# Side-chain substitutions in a minibinder against a Bacteroidota ATPase

The starting design was a helical minibinder of 67 residues that rested its first two helices on the strands and adjoining loops of an ATPase from an unclassified Bacteroidota organism. The target sequence may represent a single domain. All structures were computed, and every effect on binding is a prediction drawn from them rather than a measurement.

Target sequence: MRKVAIPTVRGLLSSHFGGCEVFTIFNIEDNKVIGVEVLPTPEHLTGSYPNFLAAQKITDIIVGGVGRRAIEIFNQEGINVYTGAQVKLPKDIAEDFLADRLSLTGNSCDHEGNGGGPESHGEHQHHQH

Starting binder: METEREKLERFLIRALLRQVAKFPYNNGGEALILYEGIIEAIDKMSDEELAEFAREQREYAKRKEQQ

Predicted structure:
Amino acid sequence: MRKVAIPTVRGLLSSHFGGCEVFTIFNIEDNKVIGVEVLPTPEHLTGSYPNFLAAQKITDIIVGGVGRRAIEIFNQEGINVYTGAQVKLPKDIAEDFLADRLSLTGNSCDHEGNGGGPESHGEHQHHQH
Amino acid sequence: METEREKLERFLIRALLRQVAKFPYNNGGEALILYEGIIEAIDKMSDEELAEFAREQREYAKRKEQQ
């Protein structure tokens, strides 16, 4: 019932969604992988990758980093987006995902207002705020 | 930024996977083995060999479309 897509380049999770060469798709039933597909990416045009995946009827996508436009299309299509996966074999990602042990650190591109900078050492104060 | 070699690699991987998709059976092990095999073969090619192979694949695709 689930189709989990993993954008893949050179056999590993692509660190950014748009940099992949194929999608590795795991077909899952009863929390077990019942099939795997490796689909070449379509032409790289704005929105083409998420629209292609929606046409494949994927239910979930696991990525490292991903742009806002792709997230918007995934959300419109009801596709669950999991961000911040580590670069490793798609097979290992799928196993960890199904075992509920996949480490997900969030999307670096998801934060428009937070700044995302490292912690500052704020103990020495020159200015009130 | 994608290098010229990386562009050719992407083209060839996509082209070769489309050709093997015509097999009547494809399960998870076979799909992954074929993908890894293509990567391994491409990794052994020089930039010149890769470019020539990509040119041959484009010519093959054009001839197939004329049929």

On binder helix 1, Ile13 lay against target Glu21, while Arg14, Leu17 and Arg18 gathered around target Pro40. The binder's Arg10 hydrogen-bonded to the target backbone at Gly19 and Cys20, and its Arg14 and Arg18 did so at Thr41. On helix 2, Tyr35 sat among target Thr8, Gly11, Glu21, Val22 and Val38, hydrogen-bonding to Glu21 and the backbone of Arg10 and Gly11. The target's Arg10 touched binder Ile39 and formed salt bridges with binder Glu9 and Asp43.

## 1. I13M + R14W + R18F + Y35I

This combination was predicted to weaken binding. It removed the hydrogen-bonding groups of binder Arg14, Arg18 and Tyr35, and no reliable binding mode emerged. Losing those polar anchors was a plausible cause, but no single substitution could be blamed.

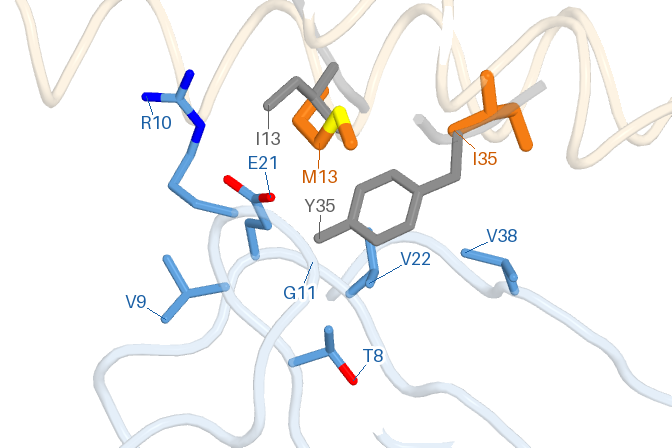
Y35I and I13M overlaid on the earlier pose near target Glu21 and Val22, with old side chains gray, new ones orange and target residues blue. In every panel, a dashed line is a polar contact in that particular model; the discussion ignores those that don't recur across predictions.

## 2. I39V

Predicted binding was essentially unchanged. The shorter valine still met target Arg10, and binder Arg14 gained a hydrogen bond to target Thr41. The starting design remained the current lead.

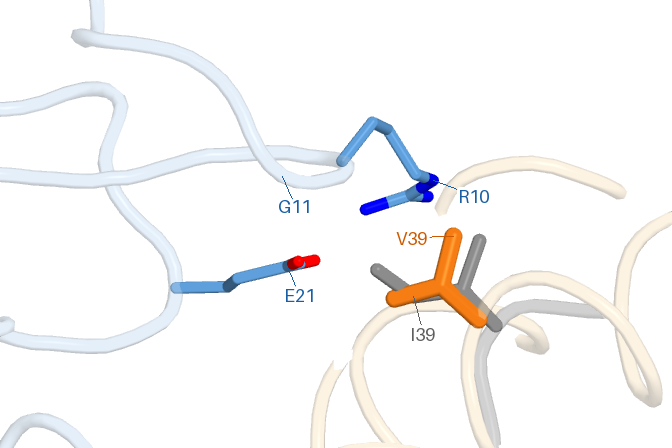
I39V beside target Arg10, Gly11 and Glu21.

## 3. I39Y

Tyrosine at the same position was expected to reduce affinity. Whereas isoleucine had rested on target Arg10, this variant could not be placed with confidence, perhaps because the ring was too bulky for the site.

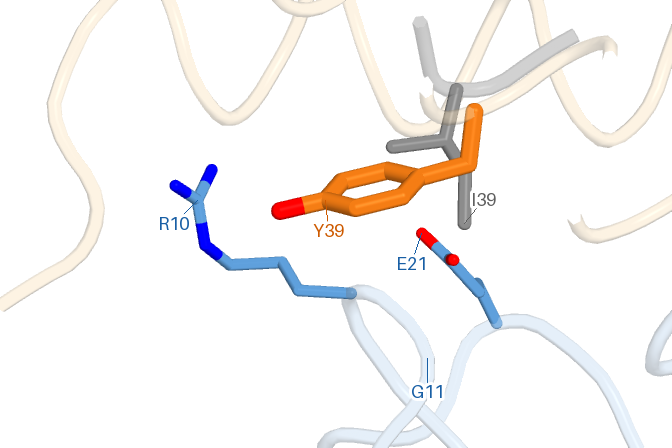
I39Y near target Arg10, Gly11 and Glu21.

## 4. L17M

L17M came out ahead in the prediction and became the current lead. Leucine had reached only target Pro40, whereas the longer, flexible methionine also touched Val22 and Val38, probably covering this nonpolar patch more fully. Binder Arg14 left Pro40 and gained a hydrogen bond to target Thr41, while Arg18 lost its bond to the Thr41 backbone.

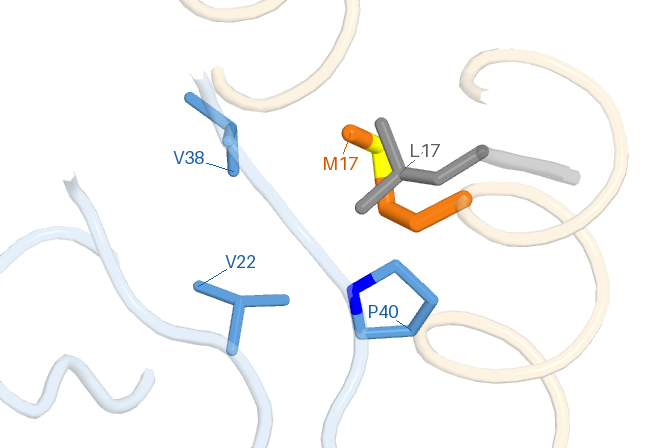
L17M with target Val22, Val38 and Pro40.

## 5. G29K

This substitution left predicted affinity about where it was, and it was not kept. Like the glycine before it, lysine only grazed target Val36.

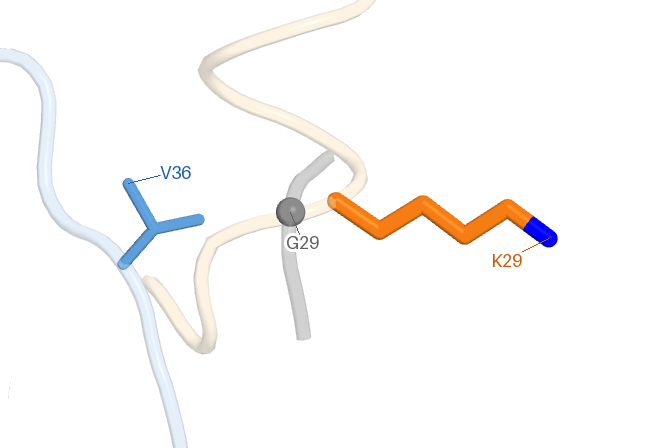
G29K next to target Val36.

## 6. E9Y + A31Y + Y35V + D43G

The variant was a much poorer predicted binder, with no dependable pose. It gave up the binder's salt bridges to target Arg10 and the Tyr35 network, and it put a large ring where Ala31 had met target Val38. Any of these could have contributed.

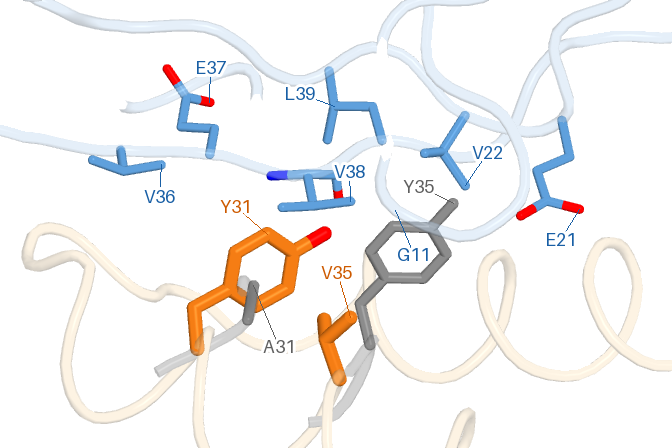
Y35V and A31Y superimposed on the earlier pose near target Glu21, Val22 and Val38.

## 7. M17D

Aspartate was predicted to weaken binding sharply, and the complex could not be modeled confidently. A short, charged side chain was presumably ill suited to the nonpolar surface of target Val22, Val38 and Pro40 that methionine had covered.

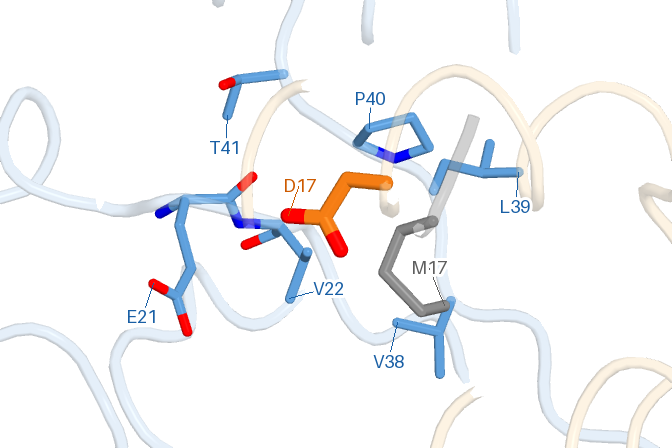
M17D laid onto the earlier pose beside target Val22, Val38 and Pro40.

## 8. L32Y + I39E

The pair fell far behind in the prediction. Binder Tyr32 kept leucine's contact with target Val38 but not with Val36. Glu39 still touched target Arg10 and hydrogen-bonded to the Gly11 backbone, yet it brought a negative charge close to target Glu21. The binder shifted, drawing Arg14 away from target Thr41 and Met17 off Val38. Charge repulsion was a possible cause, although the tyrosine may have shared responsibility.

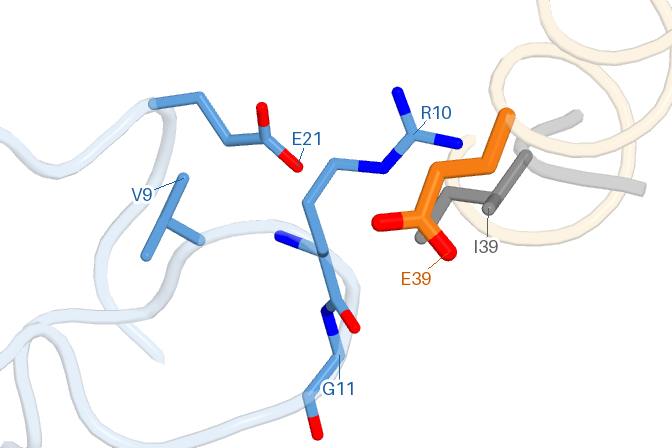
I39E among target Arg10, Gly11 and Glu21.

## 9. I13T

Threonine made no appreciable difference to predicted binding and was not adopted at this step. It lay against target Glu21 as isoleucine had. Binder Arg18 replaced Arg14 on the target Thr41 backbone, while Met17 lost contact with target Pro40 and Leu32 with Val36.

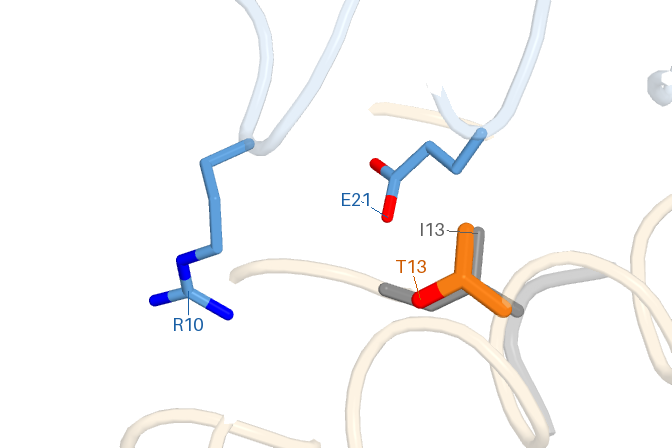
I13T beside target Arg10 and Glu21.

## 10. E9M + L32F + Y35M + I39L

Together these substitutions were expected to reduce affinity greatly, and no convincing pose was found. Methionines could reproduce neither the salt bridge of binder Glu9 nor the hydrogen bonds of Tyr35. Side chains facing target Val36, Val38 and Arg10 were also reshaped, so the cause remained unresolved.

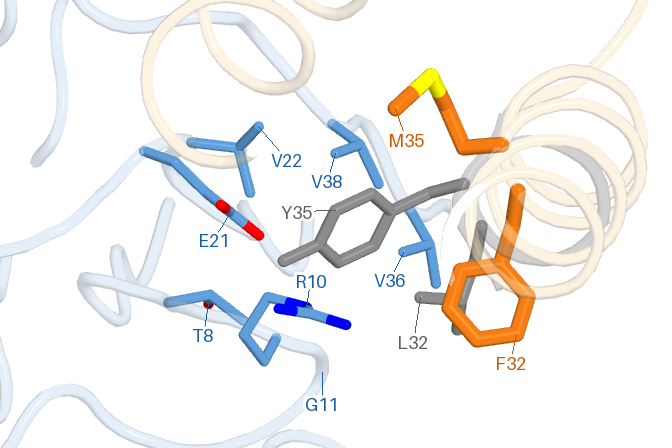
Y35M and L32F overlaid on the earlier pose near target Glu21, Val22, Val36 and Val38.

## 11. I13Y

I13Y gave a poorer predicted binder. Tyrosine preserved the contact with target Glu21 and added a hydrogen bond to target Arg10, while binder Leu32 lost touch with Val36. These contacts did not readily explain the decline, since the neutral I13T variant had lost Val36 too.

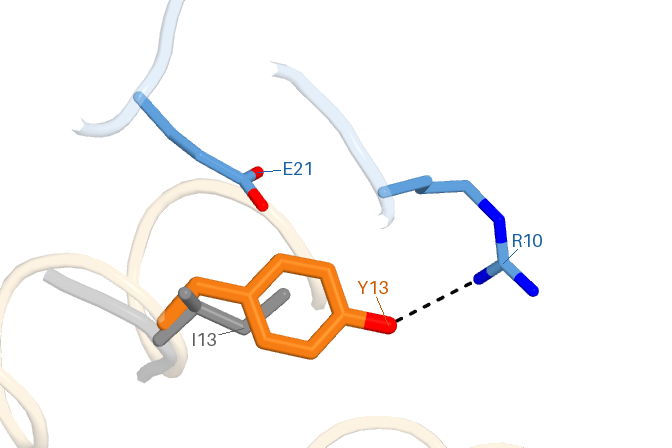
I13Y with target Arg10 and Glu21.

## 12. R14F + M17F

A large drop in affinity was predicted for this pair. Binder Phe17 touched the same target residues as methionine, and Ala21 gained contact with target Pro40. Phe14, however, only brushed the surface, forfeiting arginine's hydrogen bonds to target Thr41 and the Pro42 backbone. That loss was a likely contributor, though neither substitution was tested alone.

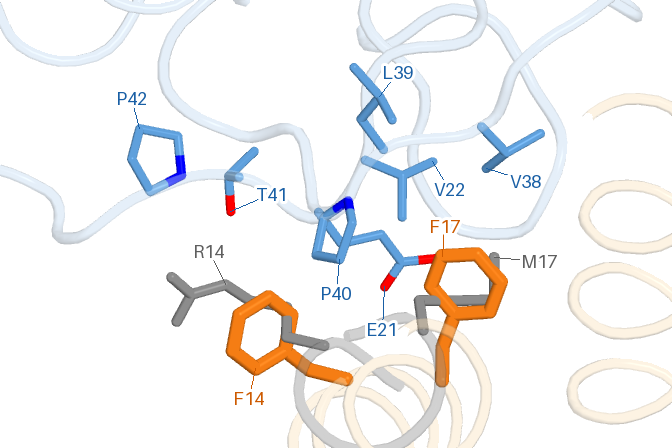
M17F and R14F near target Val22, Val38, Pro40 and Thr41.

## 13. R10K + I13T

These substitutions were predicted to strengthen binding, and both entered the current lead. Binder Lys10 kept the hydrogen bond to the target Gly19 backbone, gave up that to Cys20, and settled against Glu21, where its positive charge may have been favorable. Thr13 stayed on Glu21. As in step 9, binder Arg18 replaced Arg14 on the target Thr41 backbone, and Leu32 left Val36. Because I13T alone had been neutral, the gain appeared to depend on lysine, by itself or together with threonine.

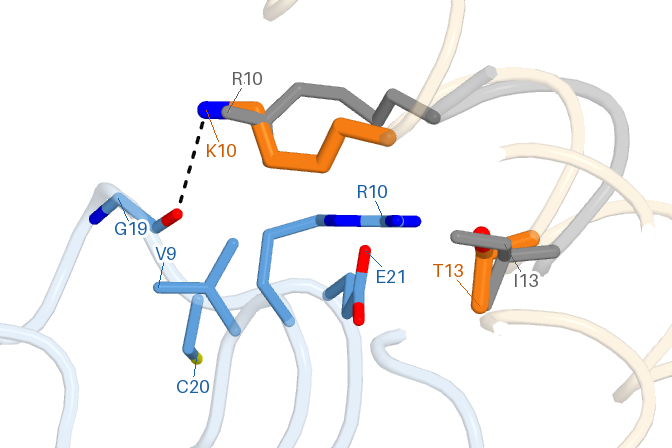
R10K and I13T beside target Gly19, Cys20 and Glu21.

## 14. A21Q + N27P + Y35A + I42N

This set came out far behind in the prediction and yielded no trustworthy pose. Alanine at position 35 removed the binder's ring and hydroxyl from their target site. The other substitutions altered a contact with target Pro40 and marginal ones near target Val36 and Arg10, and their effects could not be separated.

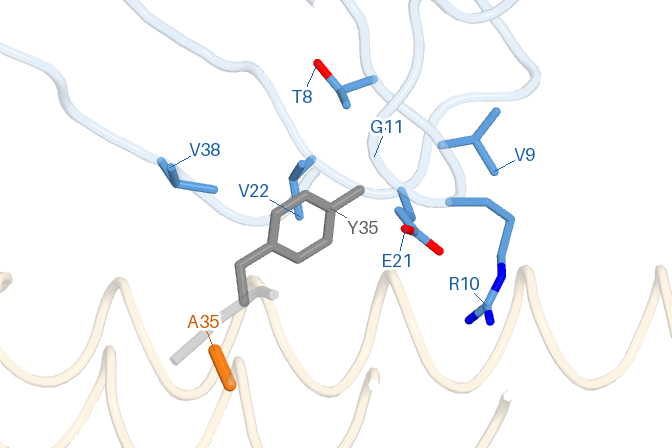
Y35A superimposed on the earlier pose among target Thr8, Gly11, Glu21, Val22 and Val38.

## 15. Y35H

Histidine was expected to reduce affinity severely. It retained the hydrogen bond to target Glu21 and contact with Val22, but lost Thr8, Gly11, Val38 and the bonds to the Arg10 and Gly11 backbone. Binder Leu32 returned to target Val36 without compensating. This isolated change suggested that the site needed tyrosine's full reach and hydroxyl.

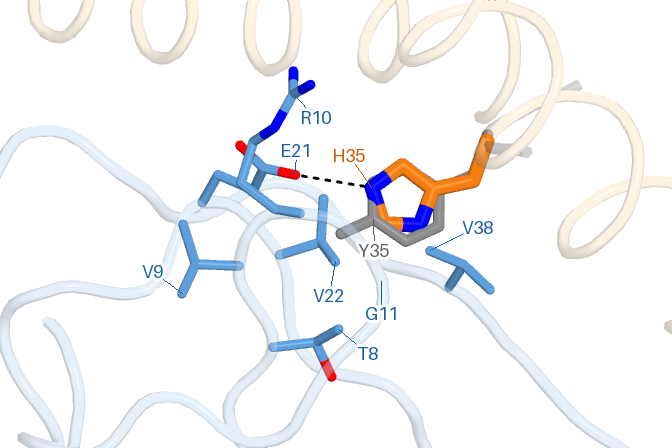
Y35H with target Arg10, Gly11, Glu21 and Val22.

## 16. M17W

M17W produced a far poorer predicted binder. Tryptophan touched target Val38 and Pro40 and hydrogen-bonded to the Val38 backbone, but missed Val22. Along the same binder helix, Lys10 lost its bond to target Gly19, Arg14 its contact with Glu21, and Arg18 its bond to Thr41. The bulky indole may have kept the helix from seating properly.

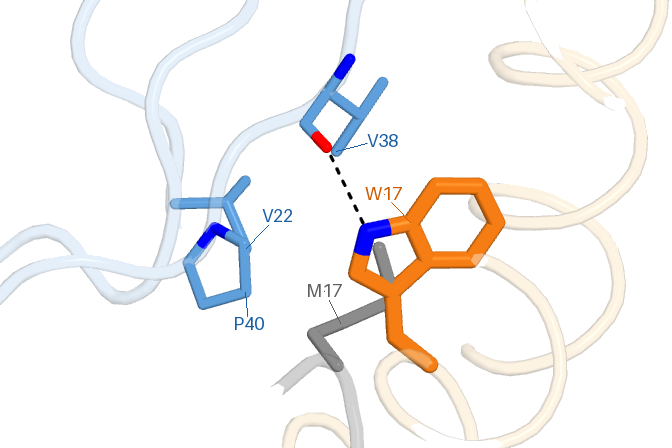
M17W against target Val22, Val38 and Pro40.

## 17. E9Y + I39V

The combination was predicted to weaken binding substantially. Binder Tyr9 touched and hydrogen-bonded to target Arg10 but could not replace glutamate's salt bridge. Val39 kept its contact with that arginine while losing a hydrogen bond from its own backbone, and binder Arg18 released target Thr41.

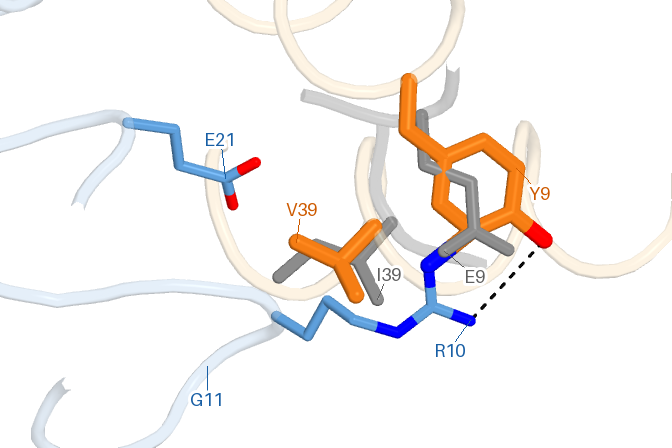
I39V and E9Y near target Arg10, Gly11 and Glu21.

## 18. I39V

On its own, I39V was expected to enhance affinity, and it joined the current lead. Valine preserved both the packing and the backbone hydrogen bond with target Arg10. Binder Thr13 gained a hydrogen bond to that arginine and Leu32 regained target Val36, although Arg18 lost its bond to Thr41.

The same substitution had been neutral in step 2, so its benefit apparently depended on the intervening changes, perhaps Thr13. The result also pointed to E9Y as the liability in step 17.

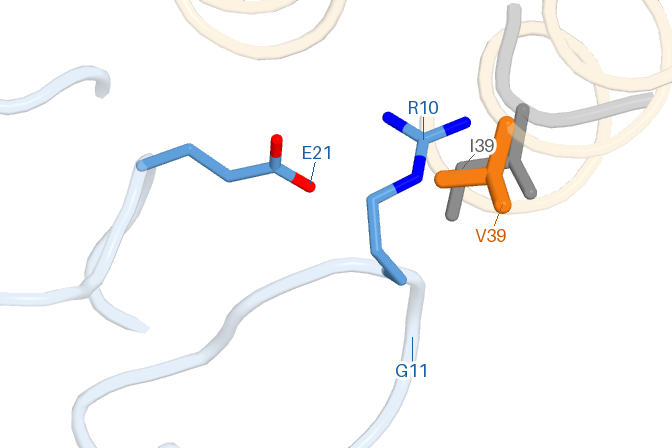
I39V alongside target Arg10, Gly11 and Glu21.

## 19. Q19I + F23L + G29F + A61I

This variant came out ahead in the prediction, and all four substitutions were retained. Binder Phe29 rested on target Val36, which glycine had scarcely reached, while Ala31 lost contact with target Val38. Positions 19, 23 and 61 made no persistent target contact before or after. Added nonpolar packing was a plausible explanation, but indirect effects of the other substitutions could not be excluded.

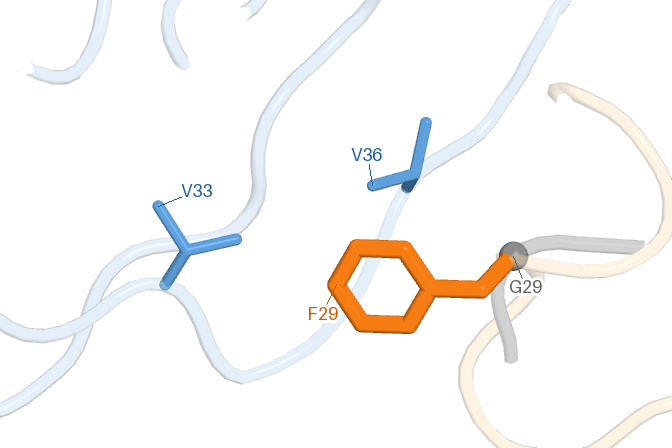
G29F near target Val33 and Val36.

## Final design

The step 19 variant was the best overall, with a confidently modeled interface and far stronger predicted binding than the start. It carried R10K + I13T + L17M + Q19I + F23L + G29F + I39V + A61I.

Final binder: METEREKLEKFLTRALMRIVAKLPYNNGFEALILYEGIVEAIDKMSDEELAEFAREQREYIKRKEQQ

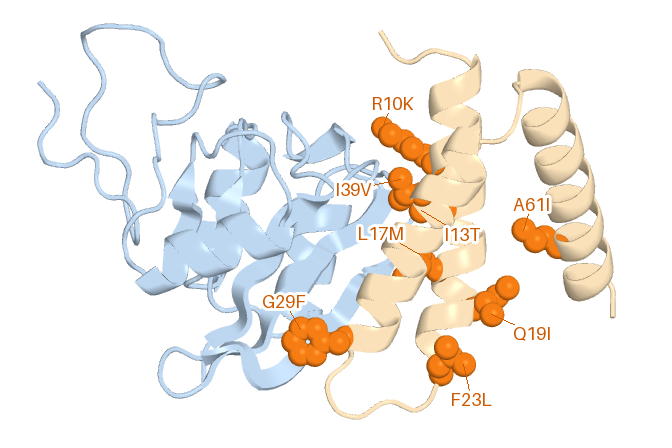
The final complex, with the target pale blue, the binder pale orange and side chains differing from the start as orange spheres.

## What the predictions favor

The predictions favor tyrosine at binder position 35, packed between target Gly11, Val22 and Val38 and hydrogen-bonded to Glu21 and the loop backbone. Every variant lacking it fell behind, although only histidine was tested alone. The target's Val22, Val38 and Pro40 patch suits a flexible, nonpolar methionine at position 17. Binder Leu32 and Phe29 extend that coverage to target Val36, with the contribution of Phe29 not isolated.

Around target Arg10, the favored arrangement is acidic Glu9 and Asp43 with a compact Val39, the evidence for charge being clearest at position 9. Binder Lys10 and Thr13 pair well beside target Glu21, and Arg14 supplies hydrogen bonds to target Cys20, Thr41 and Tyr49.

The predictions argue against aspartate or tryptophan at binder position 17 and tyrosine at 9, 13 or 39. More tentatively, they disfavor an acid at 39, close to target Glu21, and an aromatic ring in place of Arg14.